Fitting a minibinder to a Pedobacter receiver domain

How can a small helical protein hold on to a surface that is partly oily and partly charged? That is the problem posed by this site on a response regulator receiver domain-containing protein from Pedobacter. Its hydrophobic side chains lie close to acidic and basic ones, and covering a charge without supplying a partner costs energy.

The target sequence: MMKALVADDEQIIRFGLKLVLKSLWPDIIVSEAQTLDGVADLISTNDFNLAILDINMPGSSGLENLIEFSLQNTTVIIFSGYEKTSSRIESLKQAGVDEFIFKDASVAEIKVALVSHF

The starting binder, 87 residues long: SALRLELKQIRQDKKGLRKEARPLRKKLKKLKASGKPDEKAIRAVEERLHILKFVDDALKDQQKKVVAALGLSIEEDEAEEAAEDEQ

This is the structural model for those sequences.
Amino acid sequence: MMKALVADDEQIIRFGLKLVLKSLWPDIIVSEAQTLDGVADLISTNDFNLAILDINMPGSSGLENLIEFSLQNTTVIIFSGYEKTSSRIESLKQAGVDEFIFKDASVAEIKVALVSHF
Amino acid sequence: SALRLELKQIRQDKKGLRKEARPLRKKLKKLKASGKPDEKAIRAVEERLHILKFVDDALKDQQKKVVAALGLSIEEDEAEEAAEDEQ
């Protein structure tokens, strides 16, 4: 059964992403985090097939290290605003990010991107 | 039933999104009409409105599934929702 991690400091965004995930995979198990420390805690006790991560959450300066060393076997998608993401795209790609989706993407675009990795 | 409770929650969530979006649309119109537009403020409001639309679209998709599982027609769902919104 598929397990996903959704990390963003705004509840409304996590809520919307969970709706999309359950639309695609009705039995998906979704864990939520609001901080990079919360992400690290969840990863320490769970194996995830998918992680959707925001770069605007507390502690996100360590995100490249977390992805590179702790999410090697997980599909990692960045879901964040373009302006703040654009300066970090190369380092996040080098760390192992599989795709970038920006917050102006439609539900249809998000669904296509998610399905393409599975 | 659990499906009826879910449908009621979806409708209430959508109503809440509209209540948040309405003042933001008014704010955006005023910001764009300014003689000295604040580009950062405009982008922030546009991003918030896009997030609200994203969640609304996702709720509409889920609503279609719940309505189908309940055996409601599209017309019945729309009429019930309109009546609830007037409450």

All structures and binding effects here come from computer prediction, not laboratory measurement. Every mutation is in the binder, and each variant is built on and compared with the current lead, initially the starting design.

How would Arg48Gln/Leu59Phe change the interaction? Arg48 forms a salt bridge with the target's Glu10, and Leu59 rests on its Phe15 and Leu19. The prediction is much weaker binding. Phe59 keeps both neighbors, but Gln48 has no lasting contact, so the missing charge pair is a plausible cause.

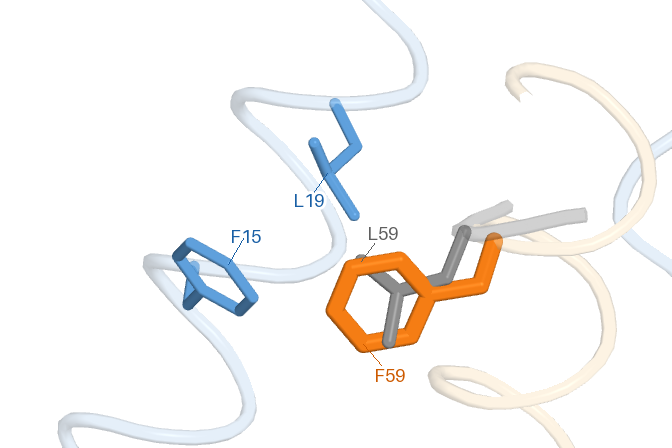
Leu59Phe beside target Phe15 and Leu19, with the old side chain gray, the new one orange and target residues blue. Dashes in these pictures mark polar contacts in a single prediction; some don't hold up in repeat predictions, and the text doesn't count them.

Would Leu52Met/Ala58Leu bind better or worse? Leu52 grazes the target's Ile12, and Ala58 sits against its Leu19. Worse, by prediction. Leu58 also reaches target Val20 and Val107, but the binder's Phe54 loses target Leu17, and its Asp61 loses a salt bridge to target Lys111. The extra bulk may push neighbors out of place.

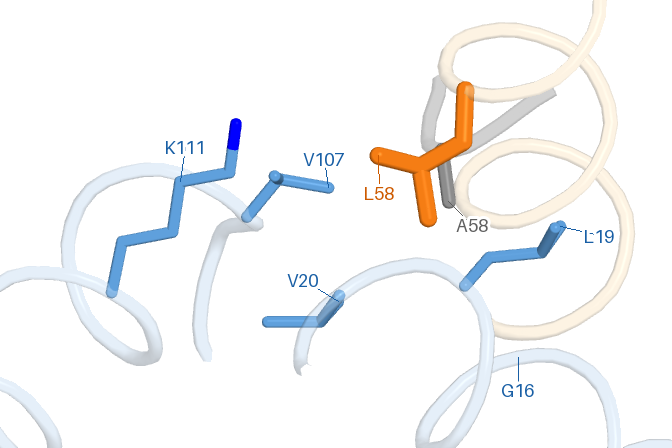
Ala58Leu with target Leu19, Val20 and Val107.

Is Arg43Tyr/Glu47Tyr/Phe54His likely to hurt? Arg43 pairs with the target's Glu83, Glu47 brushes its Gly81 and Lys103, and Phe54 nestles among its Gly16, Leu17, Val20, Val107 and Ile110. Yes, predicted binding suffers badly. No reliable complex emerges, perhaps because polar histidine suits that oily pocket poorly.

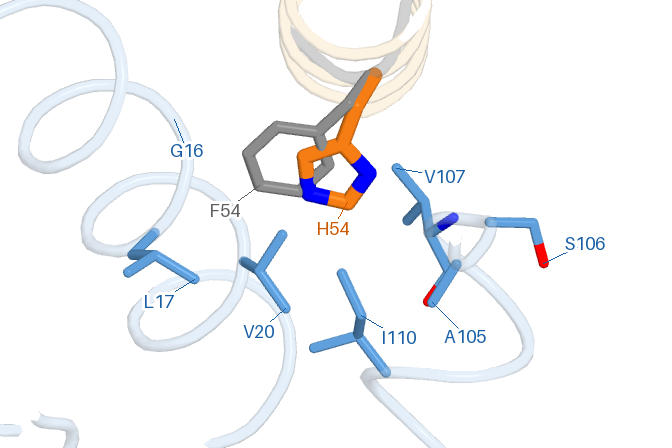
Phe54His overlaid on the current lead's pose, near target Leu17, Val20 and Ile110.

If built, would Leu17Arg/Ile51Lys beat the current lead? The binder's Leu17 just reaches target Ile12, while Ile51 lies against target Ile13. It is expected to fall short. Lys51 gains a salt bridge with target Glu10 but also approaches target Lys103, and repulsion may outweigh the gain.

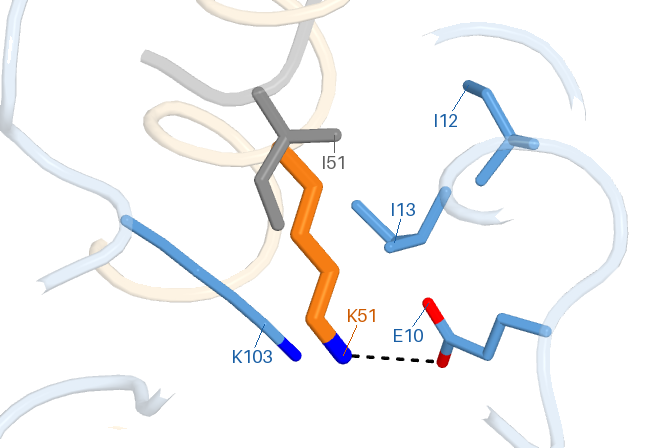
Ile51Lys with target Glu10, Ile13 and Lys103.

What would Glu47Asp/Lys65Val do to the interaction? Glu47 skims the target's Gly81 and Lys103, and Lys65 hydrogen-bonds to its Ser23. Predicted binding hardly changes, and the current lead stays. Neither new residue holds a contact, which suggests that the Lys65 hydrogen bonds contribute little.

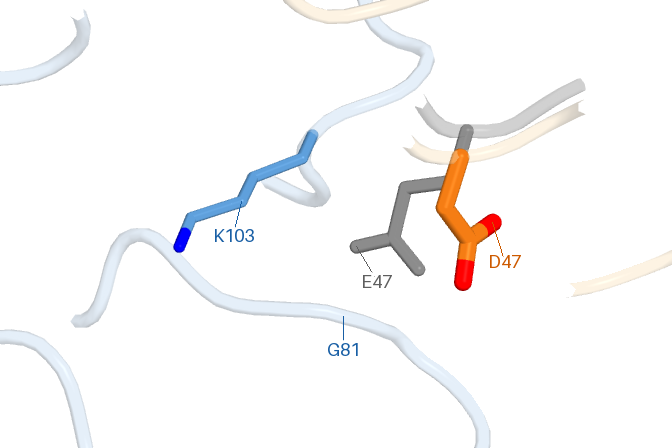
Glu47Asp near target Gly81 and Lys103.

For someone weighing an order, is Leu17Gln/Phe54Leu/Asp57His better or worse? Leu17 grazes target Ile12, Phe54 fills the hydrophobic pocket, and Asp57 leans on target Val107. Modelled binding drops sharply. His57 keeps its contact, but Leu54 misses the target's Leu17 and Val20, so it probably underfills the pocket.

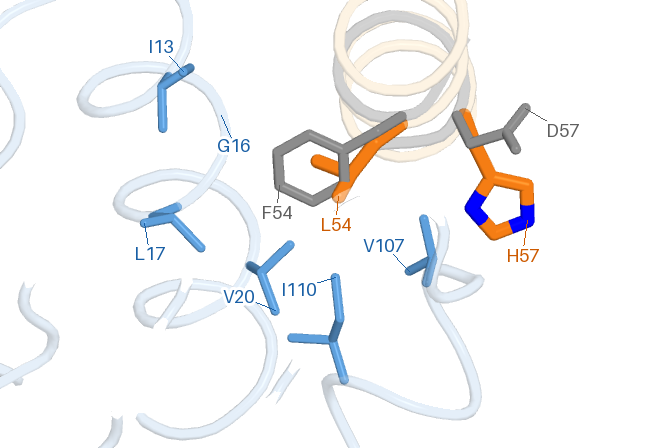
Phe54Leu/Asp57His with target Leu17, Val20, Val107 and Ile110.

Might His50Gln/Phe54Asp/Ala58Ser harm binding? His50 hydrogen-bonds to the target backbone at Asp104 and Ala105, Phe54 occupies the pocket, and Ala58 meets target Leu19. Yes, severely, according to the prediction. The model finds no convincing arrangement, and burying a carboxylate at position 54 is the likeliest difficulty.

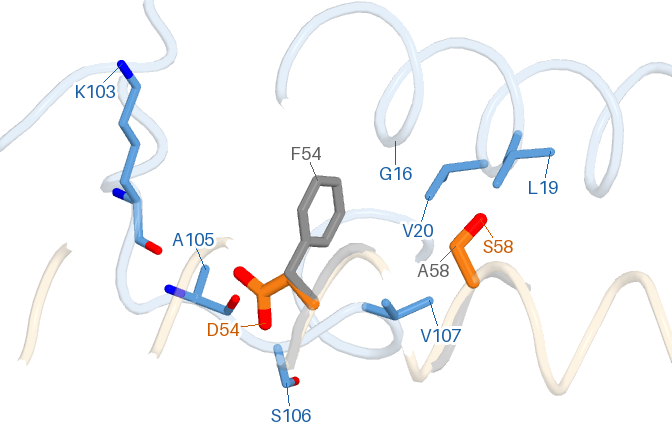
Phe54Asp/Ala58Ser overlaid on the current lead's pose, near target Leu19, Val20 and Val107.

Would His50Tyr/Val55Asp/Asp61His outdo the current lead? His50 binds the target's loop backbone, Val55 covers its Ile12, Phe15 and Gly16, and Asp61 pairs with its Lys111. It is predicted to fall far short. With no dependable complex, the cause is uncertain, but the variant both puts charge on a hydrophobic patch and removes a salt-bridge partner.

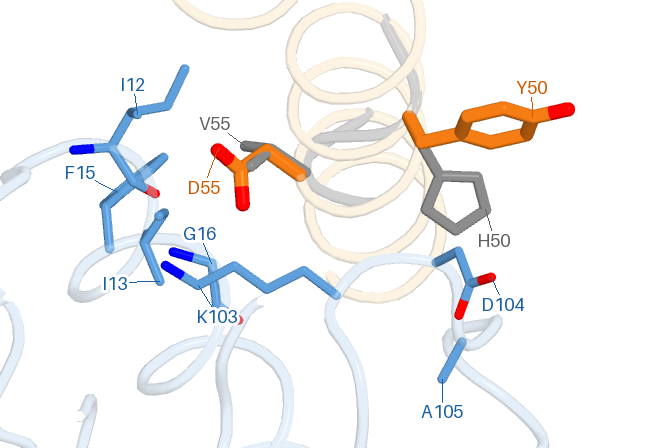
His50Tyr/Val55Asp overlaid on the current lead's pose, near target Ile12, Phe15 and Asp104.

How would Arg48His/Asp57Ala/Leu59Lys affect the interaction? The original residues contact the target's Glu10, its Val107, and its Phe15 and Leu19, respectively. Computed binding weakens greatly, and the binder's placement becomes uncertain. Giving up Arg48 again could be responsible, as could setting lysine against oily side chains.

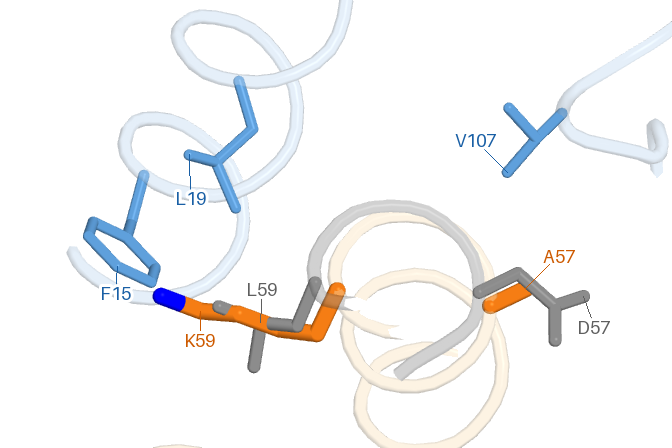
Leu59Lys/Asp57Ala with target Phe15, Leu19 and Val107.

Does Lys36Asn/His50Asp/Ile51Thr bind better or worse? Lys36 lies in a loop with no regular target contact, His50 bonds to the target backbone, and Ile51 touches target Ile13. Predicted binding improves, making this the current lead. Asp50 loses the hydrogen bonds but still touches target Asp104, Thr51 keeps Ile13, and the binder's Asp61 gains a hydrogen bond to target Ser23. Smaller side chains may let the helix settle better, though the contacts do not clearly explain the gain.

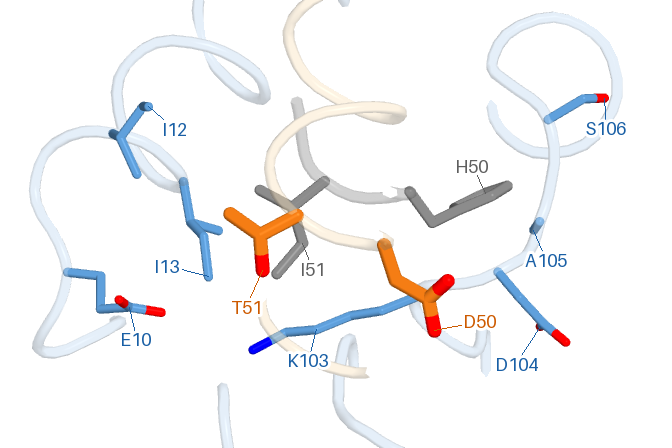
Ile51Thr/His50Asp with target Ile13, Lys103 and Asp104.

Is Arg43Phe/Glu47Asp likely to damage the interaction? Arg43 forms a salt bridge with target Glu83, while Glu47 brushes the target's Asn56 and Lys103. No, it is predicted to help, and both mutations join the current lead. Phe43 only grazes Glu83, but Asp47 now pairs with Lys103, despite lying near target Glu10, and the binder's Thr51 hydrogen-bonds to the same lysine. This network may explain the gain. Asp47 made no such bridge earlier, so its surroundings seem to matter.

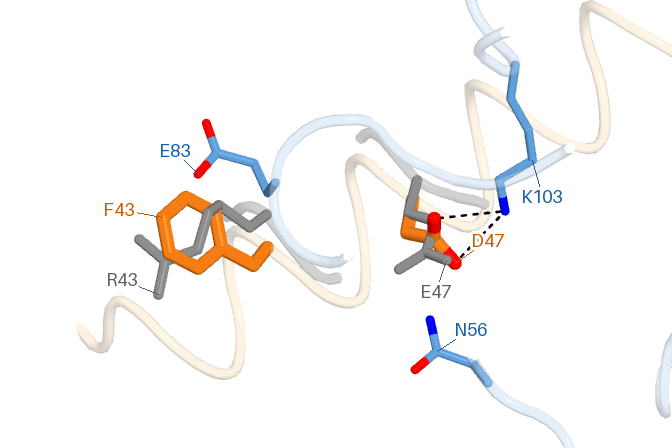
Glu47Asp/Arg43Phe with target Asn56, Glu83 and Lys103.

Once made, would Lys40Glu/Asp56His beat the current lead? Neither original residue stays in touch with the target. Probably not, as the two are predicted to be even. The replacements make no contact either, and although the binder's Asp57 and Asp61 slip off target Val107, that appears to cost little.

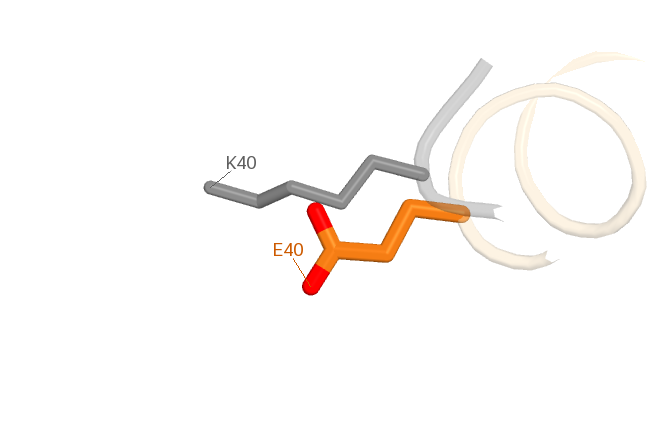
Lys40Glu, with no target residue close enough to draw.

How would Arg25Lys/Lys40Glu alter the interaction? Both positions lack lasting target contacts. It is expected to stay about the same, leaving the current lead in place. The new side chains remain off the interface, which presumably explains why even a charge reversal is tolerated.

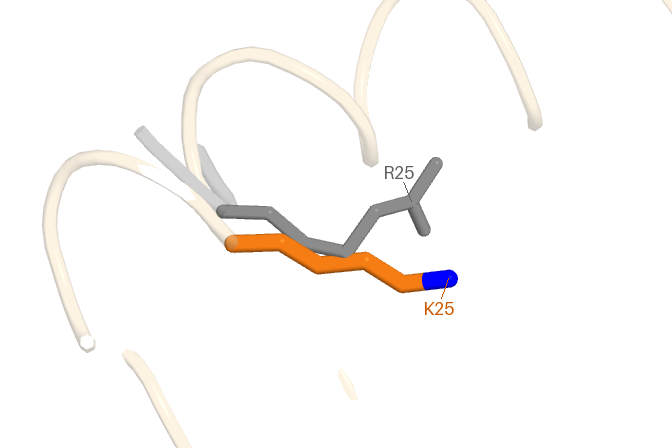
Arg25Lys, with no target residue nearby.

Is Ala58Leu/Asp61His a better or worse choice to order? Ala58 fits against the target's Gly16 and Leu19, while Asp61 engages its Ser23, Val107 and Lys111. Far worse, in the prediction. His61 merely brushes Lys111. Leu58 adds contacts, but the binder's Phe54 and Asp57 lose Val107 and its Leu59 loses Leu19, suggesting crowding on top of a broken salt bridge.

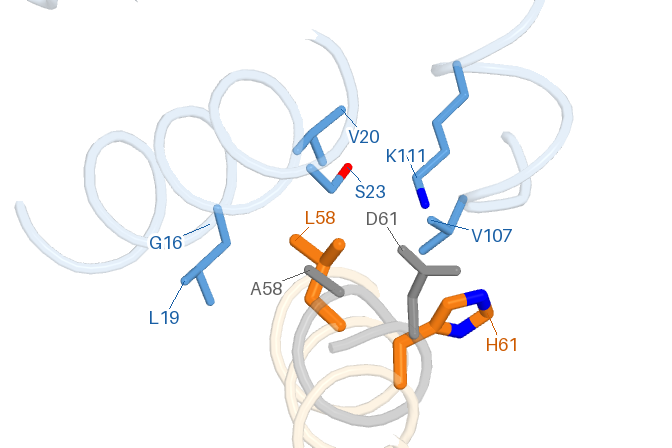
Ala58Leu/Asp61His with target Leu19, Ser23, Val107 and Lys111.

Could Arg4Glu/Arg25Lys/Ala69Glu hurt binding? None of these helical positions holds a target contact. Probably not, since modelled binding is essentially unchanged, and the current lead stands. The added negative charge seems too remote to matter.

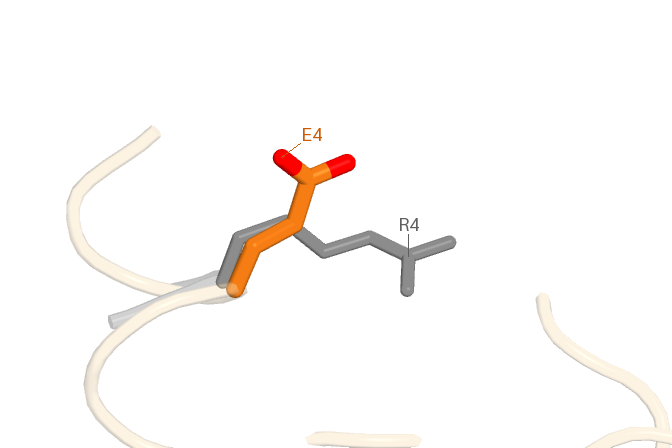
Arg4Glu, with no target residue in range.

Would Asp57His/Ala58Gln/Gln62Met surpass the current lead? Asp57 touches the target's Val107, Ala58 its Gly16 and Leu19, and Gln62 the edge of that leucine. It is predicted to trail by a wide margin. No trustworthy complex forms, possibly because glutamine brings bulk and polarity into a tight hydrophobic spot.

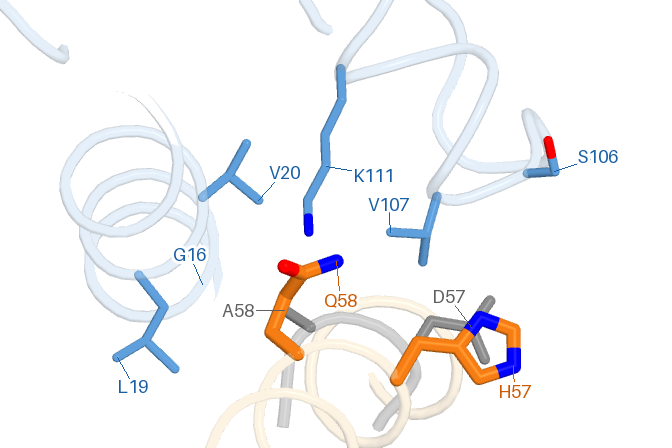
Ala58Gln/Asp57His with target Gly16, Leu19 and Val107.

What would Leu52Val/Phe54Met/Leu59Ile change? Leu52 skims target Ile12, Phe54 fills the pocket, now including target Phe79, and Leu59 spans target Phe15 and Leu19. Predicted binding becomes much weaker. Met54 reaches target Ile13 but leaves Val20, Val107 and Ile110, while Ile59 loses Leu19. All three replacements are hydrophobic, so shape probably matters too.

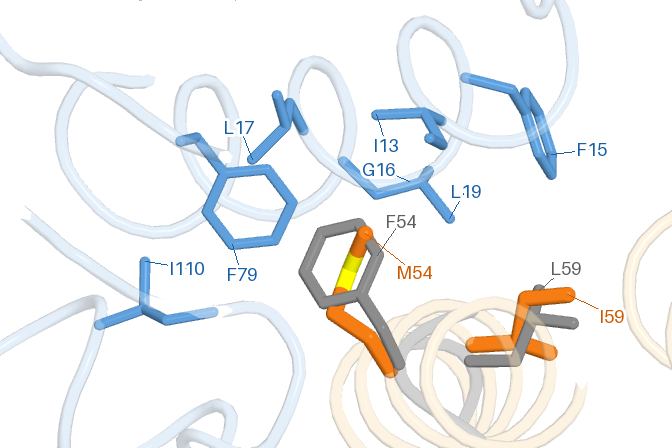
Phe54Met/Leu59Ile with target Phe15, Leu17, Leu19 and Phe79.

Does Thr51Ile/Asp77Glu bind better or worse? Thr51 touches the target's Ile13 and hydrogen-bonds to its Lys103, whereas Asp77 has no steady partner. Predicted binding drops. Ile51 keeps the packing but has no hydroxyl to offer the lysine, the likely reason given that Glu77 stays clear of the target.

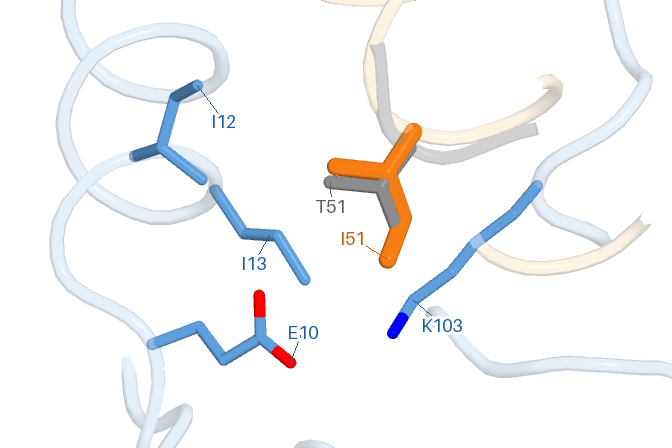
Thr51Ile with target Ile13 and Lys103.

The best design overall carries Lys36Asn/Arg43Phe/Glu47Asp/His50Asp/Ile51Thr. Its interface is modelled with confidence, and it is predicted to bind far better than the starting design.

Its sequence: SALRLELKQIRQDKKGLRKEARPLRKKLKKLKASGNPDEKAIFAVEDRLDTLKFVDDALKDQQKKVVAALGLSIEEDEAEEAAEDEQ

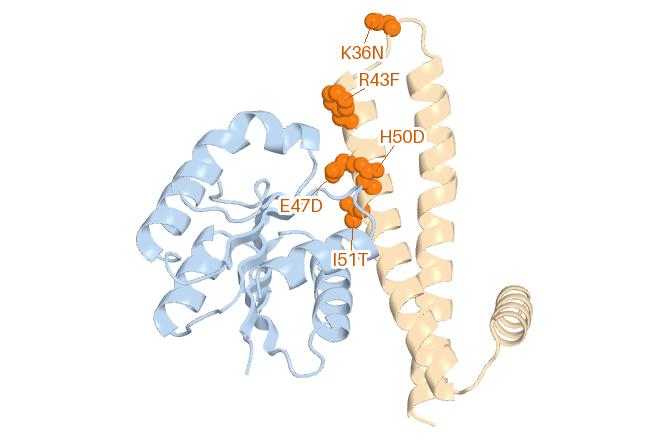
The final complex, with the target pale blue, the binder pale orange and side chains that differ from the start as orange spheres.

So what does this target want? Because mutations came in groups, each position's role is an inference, but the predictions favor a closely fitted hydrophobic face on the binder's second helix. Phe54 supplies a large aromatic ring for the pocket lined by target Gly16, Leu17, Val20, Phe79, Val107 and Ile110. The binder's Val55 and Leu59 cover target Ile12, Phe15 and Leu19, while its small Ala58 allows a close approach.

Around that core, the predictions favor matched polar partners: binder Arg48 for target Glu10, binder Asp61 for target Lys111 and Ser23, and binder Asp47 and Thr51 for target Lys103. They argue against polar or charged replacements in the core, smaller residues at binder position 54, bulk at 58 and lysine at 51, while changes away from the interface offer little.